User: My target is a carboxymuconolactone decarboxylase-like domain-containing protein: MTDESTVPAPALRISLREHAPEFYRPLLDAARAAAAGLADPLLAELVNLRASQINGCAYCLDSHASGARAHGEREHRLDTLAAWRETPYFTARERAALALTESVTLVAGTRVPDGVFAEAAKHFPEAELAHLIGLISMINALNRVGVASRLTPAPKG
The starting design is a 65-residue minibinder: SEKEIINKTIEEIIDELYDIEDMLFDFLERHGNSPKGDKDAIRIAQGMIEILFVIIAELEKLKNQ

A model of the two together, with the target as the first chain:
Amino acid sequence: MTDESTVPAPALRISLREHAPEFYRPLLDAARAAAAGLADPLLAELVNLRASQINGCAYCLDSHASGARAHGEREHRLDTLAAWRETPYFTARERAALALTESVTLVAGTRVPDGVFAEAAKHFPEAELAHLIGLISMINALNRVGVASRLTPAPKG
Amino acid sequence: SEKEIINKTIEEIIDELYDIEDMLFDFLERHGNSPKGDKDAIRIAQGMIEILFVIIAELEKLKNQ
Repeated sequence: MTDESTVPAPALRISLREHAPEFYRPLLDAARAAAAGLADPLLAELVNLRASQINGCAYCLDSHASGARAHGEREHRLDTLAAWRETPYFTARERAALALTESVTLVAGTRVPDGVFAEAAKHFPEAELAHLIGLISMINALNRVGVASRLTPAPKG
Repeated sequence: SEKEIINKTIEEIIDELYDIEDMLFDFLERHGNSPKGDKDAIRIAQGMIEILFVIIAELEKLKNQ
């Protein structure tokens, strides 16, 4: 007989909201400012989701998938995002942002090659490119908080 | 400009909605995985967050119109 109930996630280790709000709130605000300056809410959520997939932050994946759907994102794009290179579902601008997202997320190994940066620069004016880099940086910071502290999405009924 | 003023006002409203959203996420962080948590309150908070996502998305559409 198979137990079909789900297994609880590991418990929260430490709450930054509780113990470091003066750090955590500005971090959220910076991420929101970067997304606003990019002025492309669907793209911002693709960036957030791709970084969160690479870093394994379930809390961030849950939150940003809901945000993407609220902006009208389509299921086949969400379902295949981790393999975006192998799909015809993303524009050249989106692909350039996703490549940059991956390179910056994995910066210790990639050091963000000149070609990846140059491709992004073709599609993003300087102000937007700065906000894109800022957004990638901030989602990576939030992913680290979530994974290190074991933030978990609440159970869904 | 008038457009810039309207956009700034919309952004201020969105910031207030983010404050409410942060409170709901804080509630879920504190109570969402408790064995004795109020399951109805948790589901209400989750629904409110999803509504806030939609409201913010609609406000984003109004910017620069």
How does it sit on the target?

Advisor: On the binder's first helix, Y18 rests against target R32, E21 and D22 form salt bridges with that arginine, and D19 pairs with target R25. Binder F25 lies against target Y59, and E29 reaches target L12, S15, R17 and L151. On the second helix, Q46 hydrogen-bonds to the backbone of target P155, F53 covers target S66 and G67, and A57 meets target A70 and H71. All structures and outcomes here are model predictions, unverified by measurement.

User: Binder E60, on the second helix, grazes target P41 and H71. What is the verdict on E60→Q: tighter, looser or the same?

Advisor: Looser, by prediction, so the start remains the working design. The candidate cannot be placed confidently on the target, which leaves the loss unexplained.

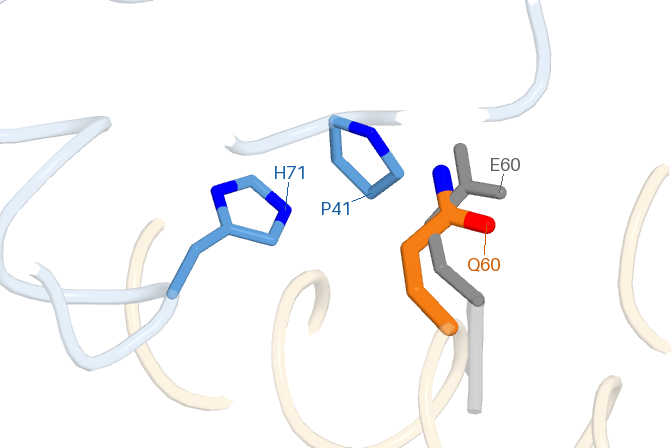
E60→Q, with the old side chain in gray, the new one in orange, and target P41 and H71 in blue. In every panel, a dashed line is a polar contact in that particular model; the text follows the consensus of the predictions, so the two can differ.

User: Binder D22 pairs with target R32. Does the D22→F candidate bind more or less avidly?

Advisor: Less avidly, the model predicts, and its placement is unreliable. Phenylalanine cannot form the salt bridge and apparently offers too little in exchange.

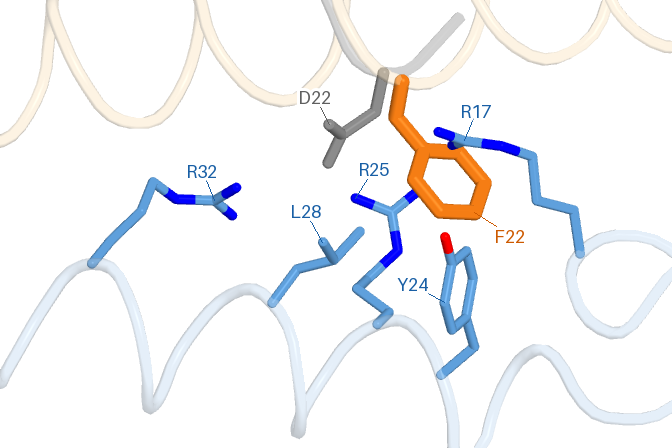
D22→F with target R17, Y24, R25, L28 and R32.

User: Binder F25 lies against target Y59. Tighter or looser after F25→N?

Advisor: Predicted tighter, so this becomes the working design. N25 hydrogen-bonds to target Y59, suggesting that a polar partner suits this tyrosine better than a second ring does.

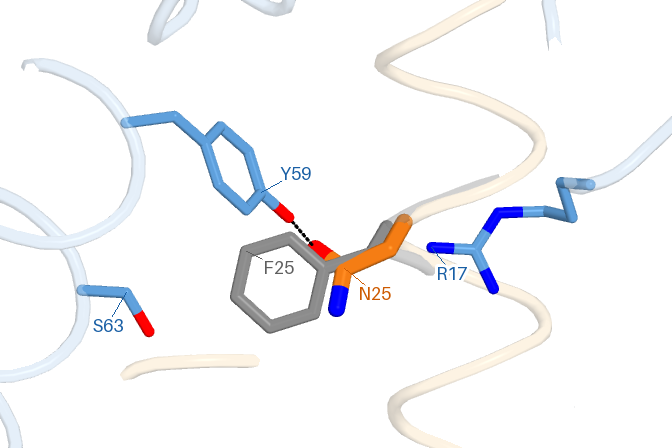
F25→N with target R17, Y59 and S63.

User: N33, in the binder's loop, brushes target A9 and T152 through P155. Would N33→Y strengthen binding?

Advisor: No, it is expected to weaken it. Y33 presses against target L151 and T152 and hydrogen-bonds to the latter's backbone. These added contacts do not explain the loss.

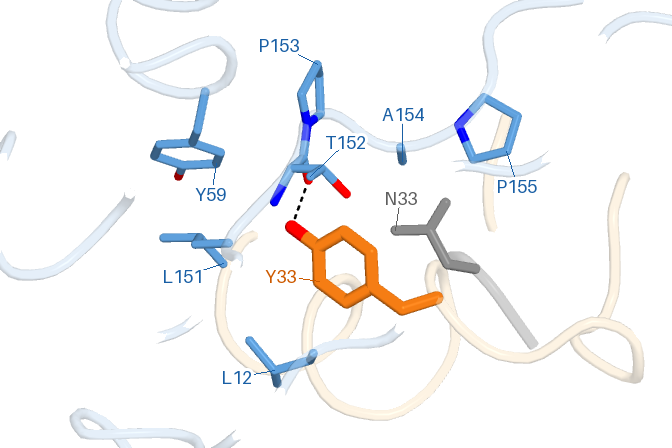
N33→Y with target L12, Y59 and L151 through P155.

User: What is the verdict on D22→T, which replaces the aspartate paired with target R32?

Advisor: Far looser in the prediction, with no dependable bound arrangement. Threonine is polar but short and uncharged, so it probably gives up the salt bridge without supplying much packing.

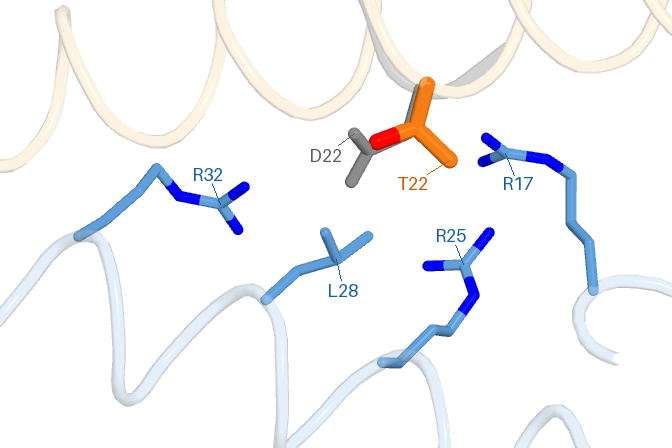
D22→T with target R17, R25, L28 and R32.

User: In the working design, E60 rests on target P41. Does E60→S bind more or less avidly?

Advisor: Less avidly, as modelled. S60 has no lasting target contact, and binder E21 loses its salt bridge to target R32. Since glutamine also fares worse here, glutamate's charge may matter as well as its reach.

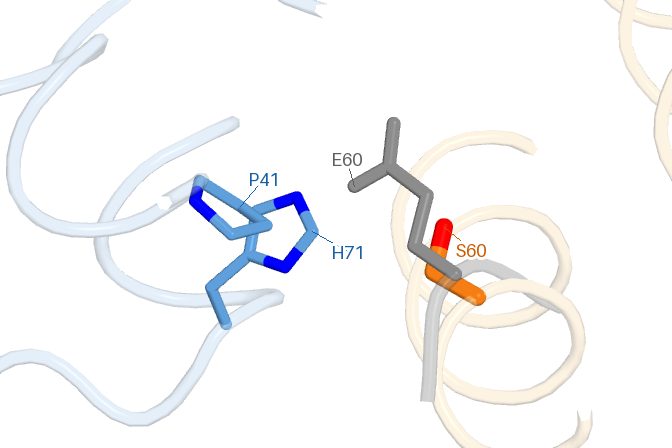
E60→S with target P41 and H71.

User: Binder Y18 leans on target R32, D26 leans on target R17, and N33 skims target A9 and T152 through P155. Tighter or looser after Y18→Q, D26→E and N33→I together?

Advisor: Much looser, the model suggests, and it finds no trustworthy placement. Losing the ring against target R32 could contribute, but none of the mutations can be singled out.

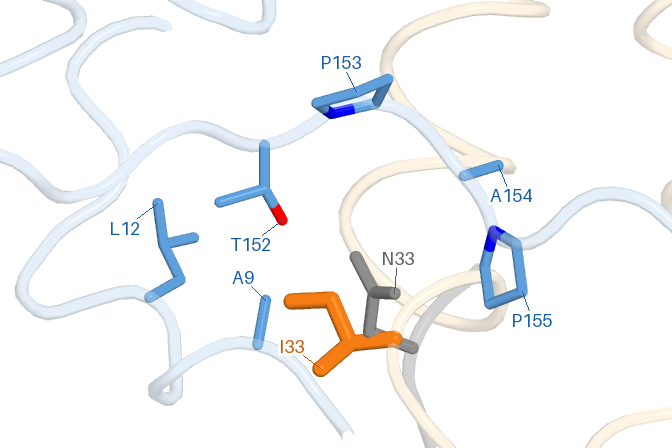
N33→I with target A9, L12 and T152 through P155.

User: Binder Q46 now hydrogen-bonds to the backbone of target A154 and P155. If the binder carried Q46→N, would binding get stronger?

Advisor: No, predicted binding stays about the same, and Q46 is retained. The shorter amide still bonds to target P155, so the bond to A154 seems dispensable.

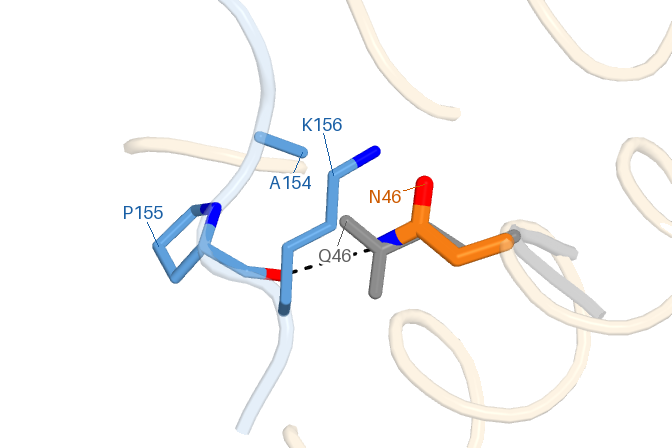
Q46→N with target A154, P155 and K156.

User: Binder E21 pairs with target R32, and F53 covers target S66 and G67. Binder E29 forms a salt bridge with target R17, bonds to S15, and touches L12 and L151. What is the verdict on E21→Q, E29→Q and F53→H together?

Advisor: Looser, by prediction. Q21 loses steady contact, Q29 shifts to target L151 and T152, bonding to the latter, and H53 keeps the old ring's partners. Binder R30 gains a salt bridge to target E18, but that may not repay the two lost with the arginines. The mutations' separate effects are unresolved.

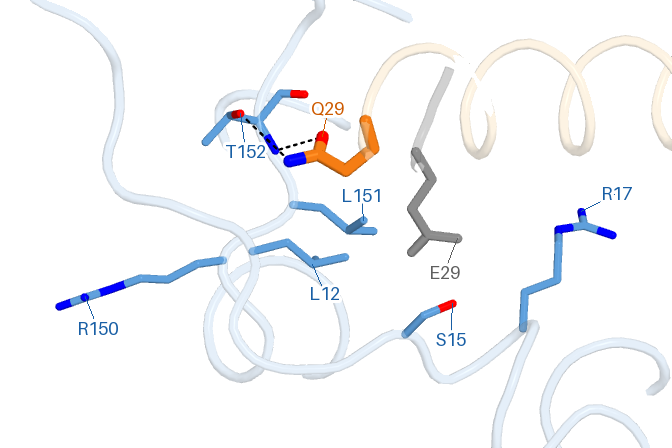
E29→Q with target L12, S15, R17, R150, L151 and T152.

User: Binder N25 hydrogen-bonds to target Y59. Is N25→Q more or less avid than the working design?

Advisor: About equally avid in the model, so N25 stays. Q25 keeps the bond, although binder E50 loses its own to target S66. Either length of amide appears to suit the tyrosine.

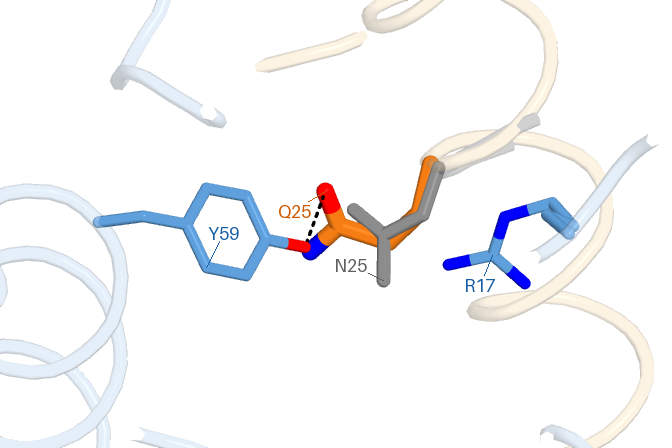
N25→Q with target R17 and Y59.

User: Binder N25 bonds to target Y59, while G47 and M48 on the second helix have no stable target contact. Tighter or looser after N25→K, G47→K and M48→I?

Advisor: Predicted looser. K25 bonds to target S63 instead, and K47 and I48 remain unengaged. Binder E21 loses its link to target R32, as does E50 to target S66. Leaving the tyrosine may be costly, though the other mutations could also matter.

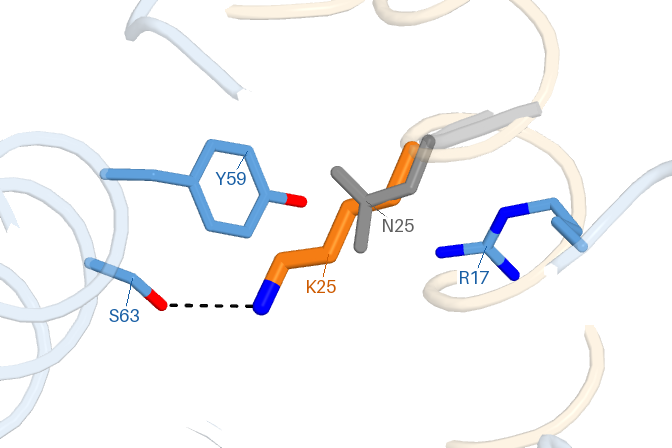
N25→K with target R17, Y59 and S63.

User: Binder F53 covers target S66 and G67. Would F53→K make binding stronger?

Advisor: Yes, it is predicted to, and K53 joins N25 in the working design. The lysine lies against target S66, while binder E21 loses its salt bridge to target R32. A flexible, polar-tipped chain may suit this serine-bearing surface, though the contacts do not clearly explain the gain.

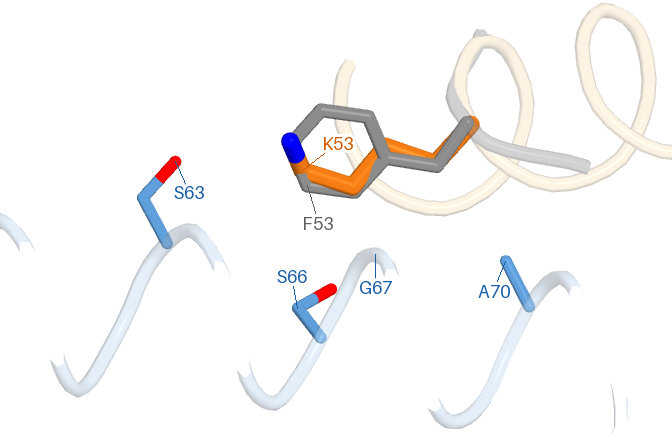
F53→K with target S63, S66, G67 and A70.

User: Binder D26 touches target R17, E50 bonds to target S66, and A57 sits against target A70 and H71. Is a candidate with D26→A, E50→N and A57→G more or less avid?

Advisor: Less avid, as computed. All three positions keep only glancing contact, although binder D22 gains a salt bridge to target R25 and K53 bonds to target S63. Shorter side chains probably loosen the fit, and glycine may destabilize the helix, but the causes cannot be separated.

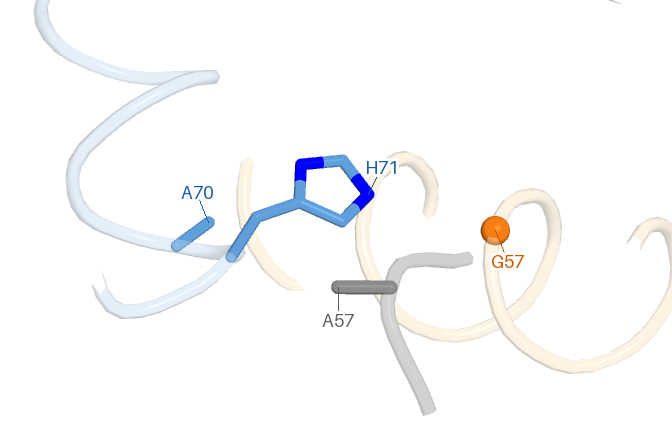
A57→G with target A70 and H71.

User: I6, early in the binder's first helix, has no persistent target contact. What is the verdict on I6→M?

Advisor: Looser, the model predicts. M6 has no persistent contact either, so the interface offers no explanation.

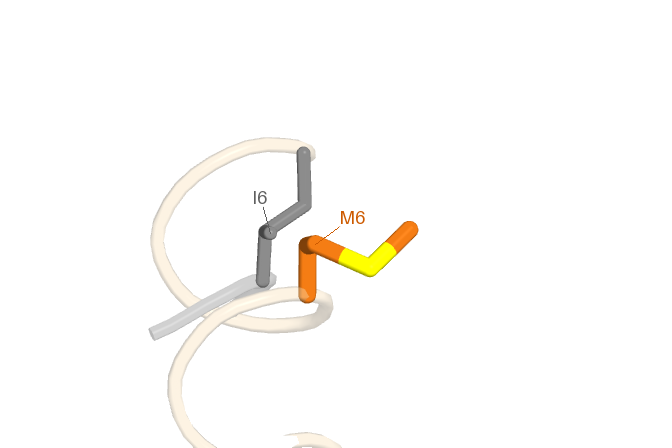
I6→M, with no target residue near enough to draw.

User: Binder E29 pairs with target R17, bonds to S15, and touches L12 and L151. Tighter or looser after E29→L?

Advisor: Far looser, by prediction. Of those target partners, leucine keeps only L151. The salt bridge and hydrogen bond probably anchor this end of the helix, which also fits the decline of the candidate containing E29→Q.

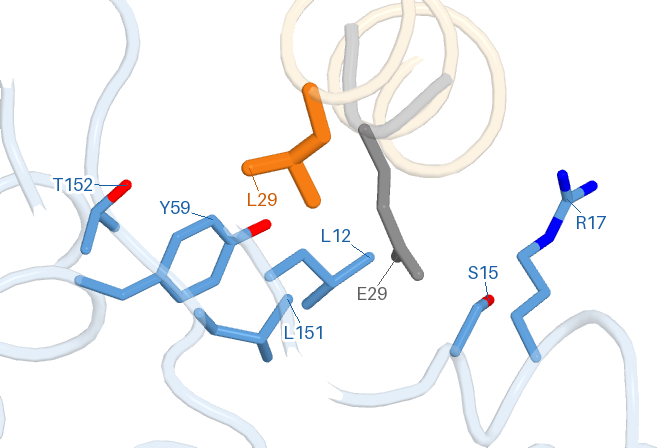
E29→L with target L12, S15, R17, Y59, L151 and T152.

User: Binder D22 still pairs with target R32. If the binder carried D22→L, would binding strengthen?

Advisor: No, it is expected to weaken greatly. L22 settles against target R25 and L28, and binder K53 gains a bond to target S63. This modest packing seems insufficient to replace the salt bridge.

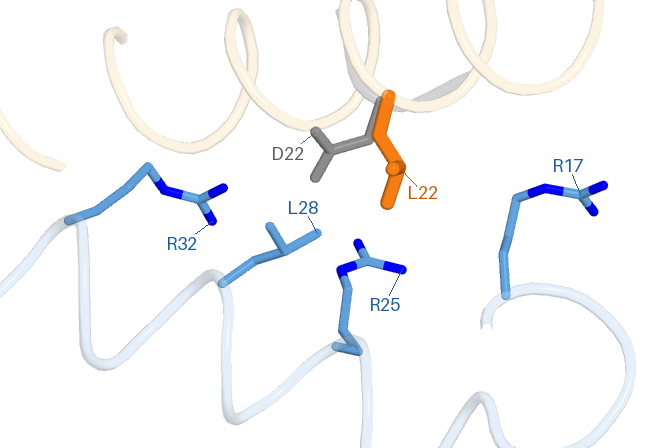
D22→L with target R17, R25, L28 and R32.

User: V54, on the binder's second helix, touches target A70. Is V54→I tighter, looser or the same?

Advisor: About the same in the prediction, so V54 stays. Isoleucine meets the same alanine, and its extra carbon apparently adds little.

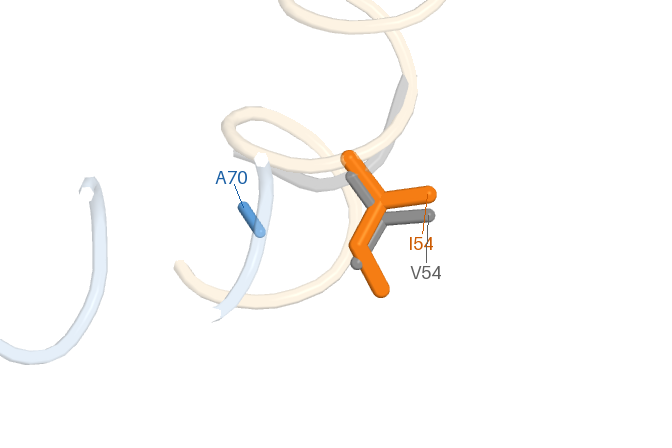
V54→I with target A70.

User: Binder D22 pairs with target R32. G32, ending the first helix, grazes target A154 and P155, and I42 on the second grazes A154. Is a candidate with D22→W, G32→A and I42→M more or less avid?

Advisor: More avid, by prediction, and it becomes the working design. W22 spreads across target R17, P21, Y24, R25 and L28. A32 meets target L12 and M42 meets target P155, while binder Q46 loses its bonds to the target backbone. Tryptophan's broad ring may cover enough surface to repay the lost salt bridge where phenylalanine, threonine and leucine do not, but the gain could also come from the accompanying mutations.

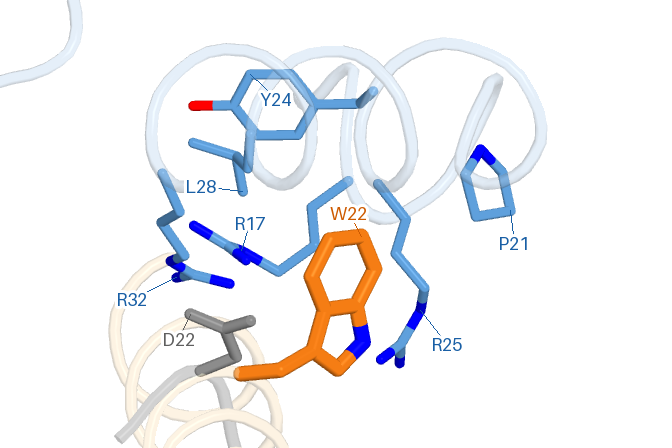
D22→W with target R17, P21, Y24, R25, L28 and R32.

User: Which design is best overall?

Advisor: The one carrying D22→W, F25→N, G32→A, I42→M and F53→K. Its interface is confidently modelled, and its predicted binding is far better than the starting design's.
Its sequence is: SEKEIINKTIEEIIDELYDIEWMLNDFLERHANSPKGDKDAMRIAQGMIEILKVIIAELEKLKNQ

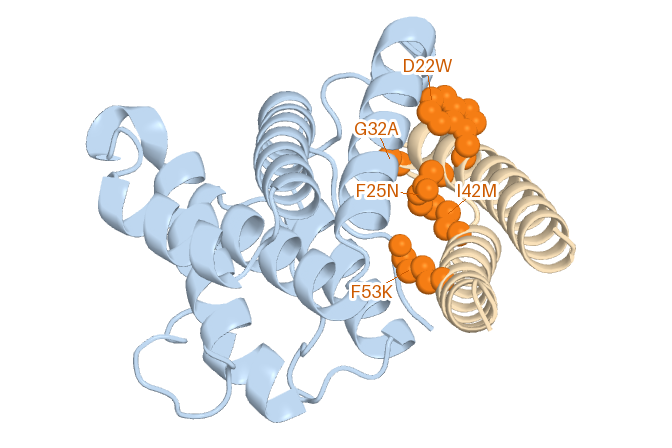
The final complex, with the target in pale blue, the binder in pale orange, and side chains that differ from the start as orange spheres.

User: What does this target want from a binder?

Advisor: On the binder's first helix, the predictions favor glutamate at 29 for target R17 and S15, and an amide at 25 for target Y59. Position 22 takes aspartate for target R32 or, at least alongside A32 and M42, tryptophan across the patch around target P21 and Y24. Binder Y18 and D19 engage target R32 and R25 in both the starting and final designs, though neither is tested alone.

On the second helix, they favor lysine over phenylalanine at 53, near target S63 and S66, and glutamate at 60, which ends up bonding to target H71. Position 46 tolerates either amide, and 54 takes valine or isoleucine.

They argue against leucine at 29, against phenylalanine, threonine or leucine at 22, and against glutamine or serine at 60. They also disfavor tyrosine at 33, methionine at 6, and shortening 26, 50 and 57 together.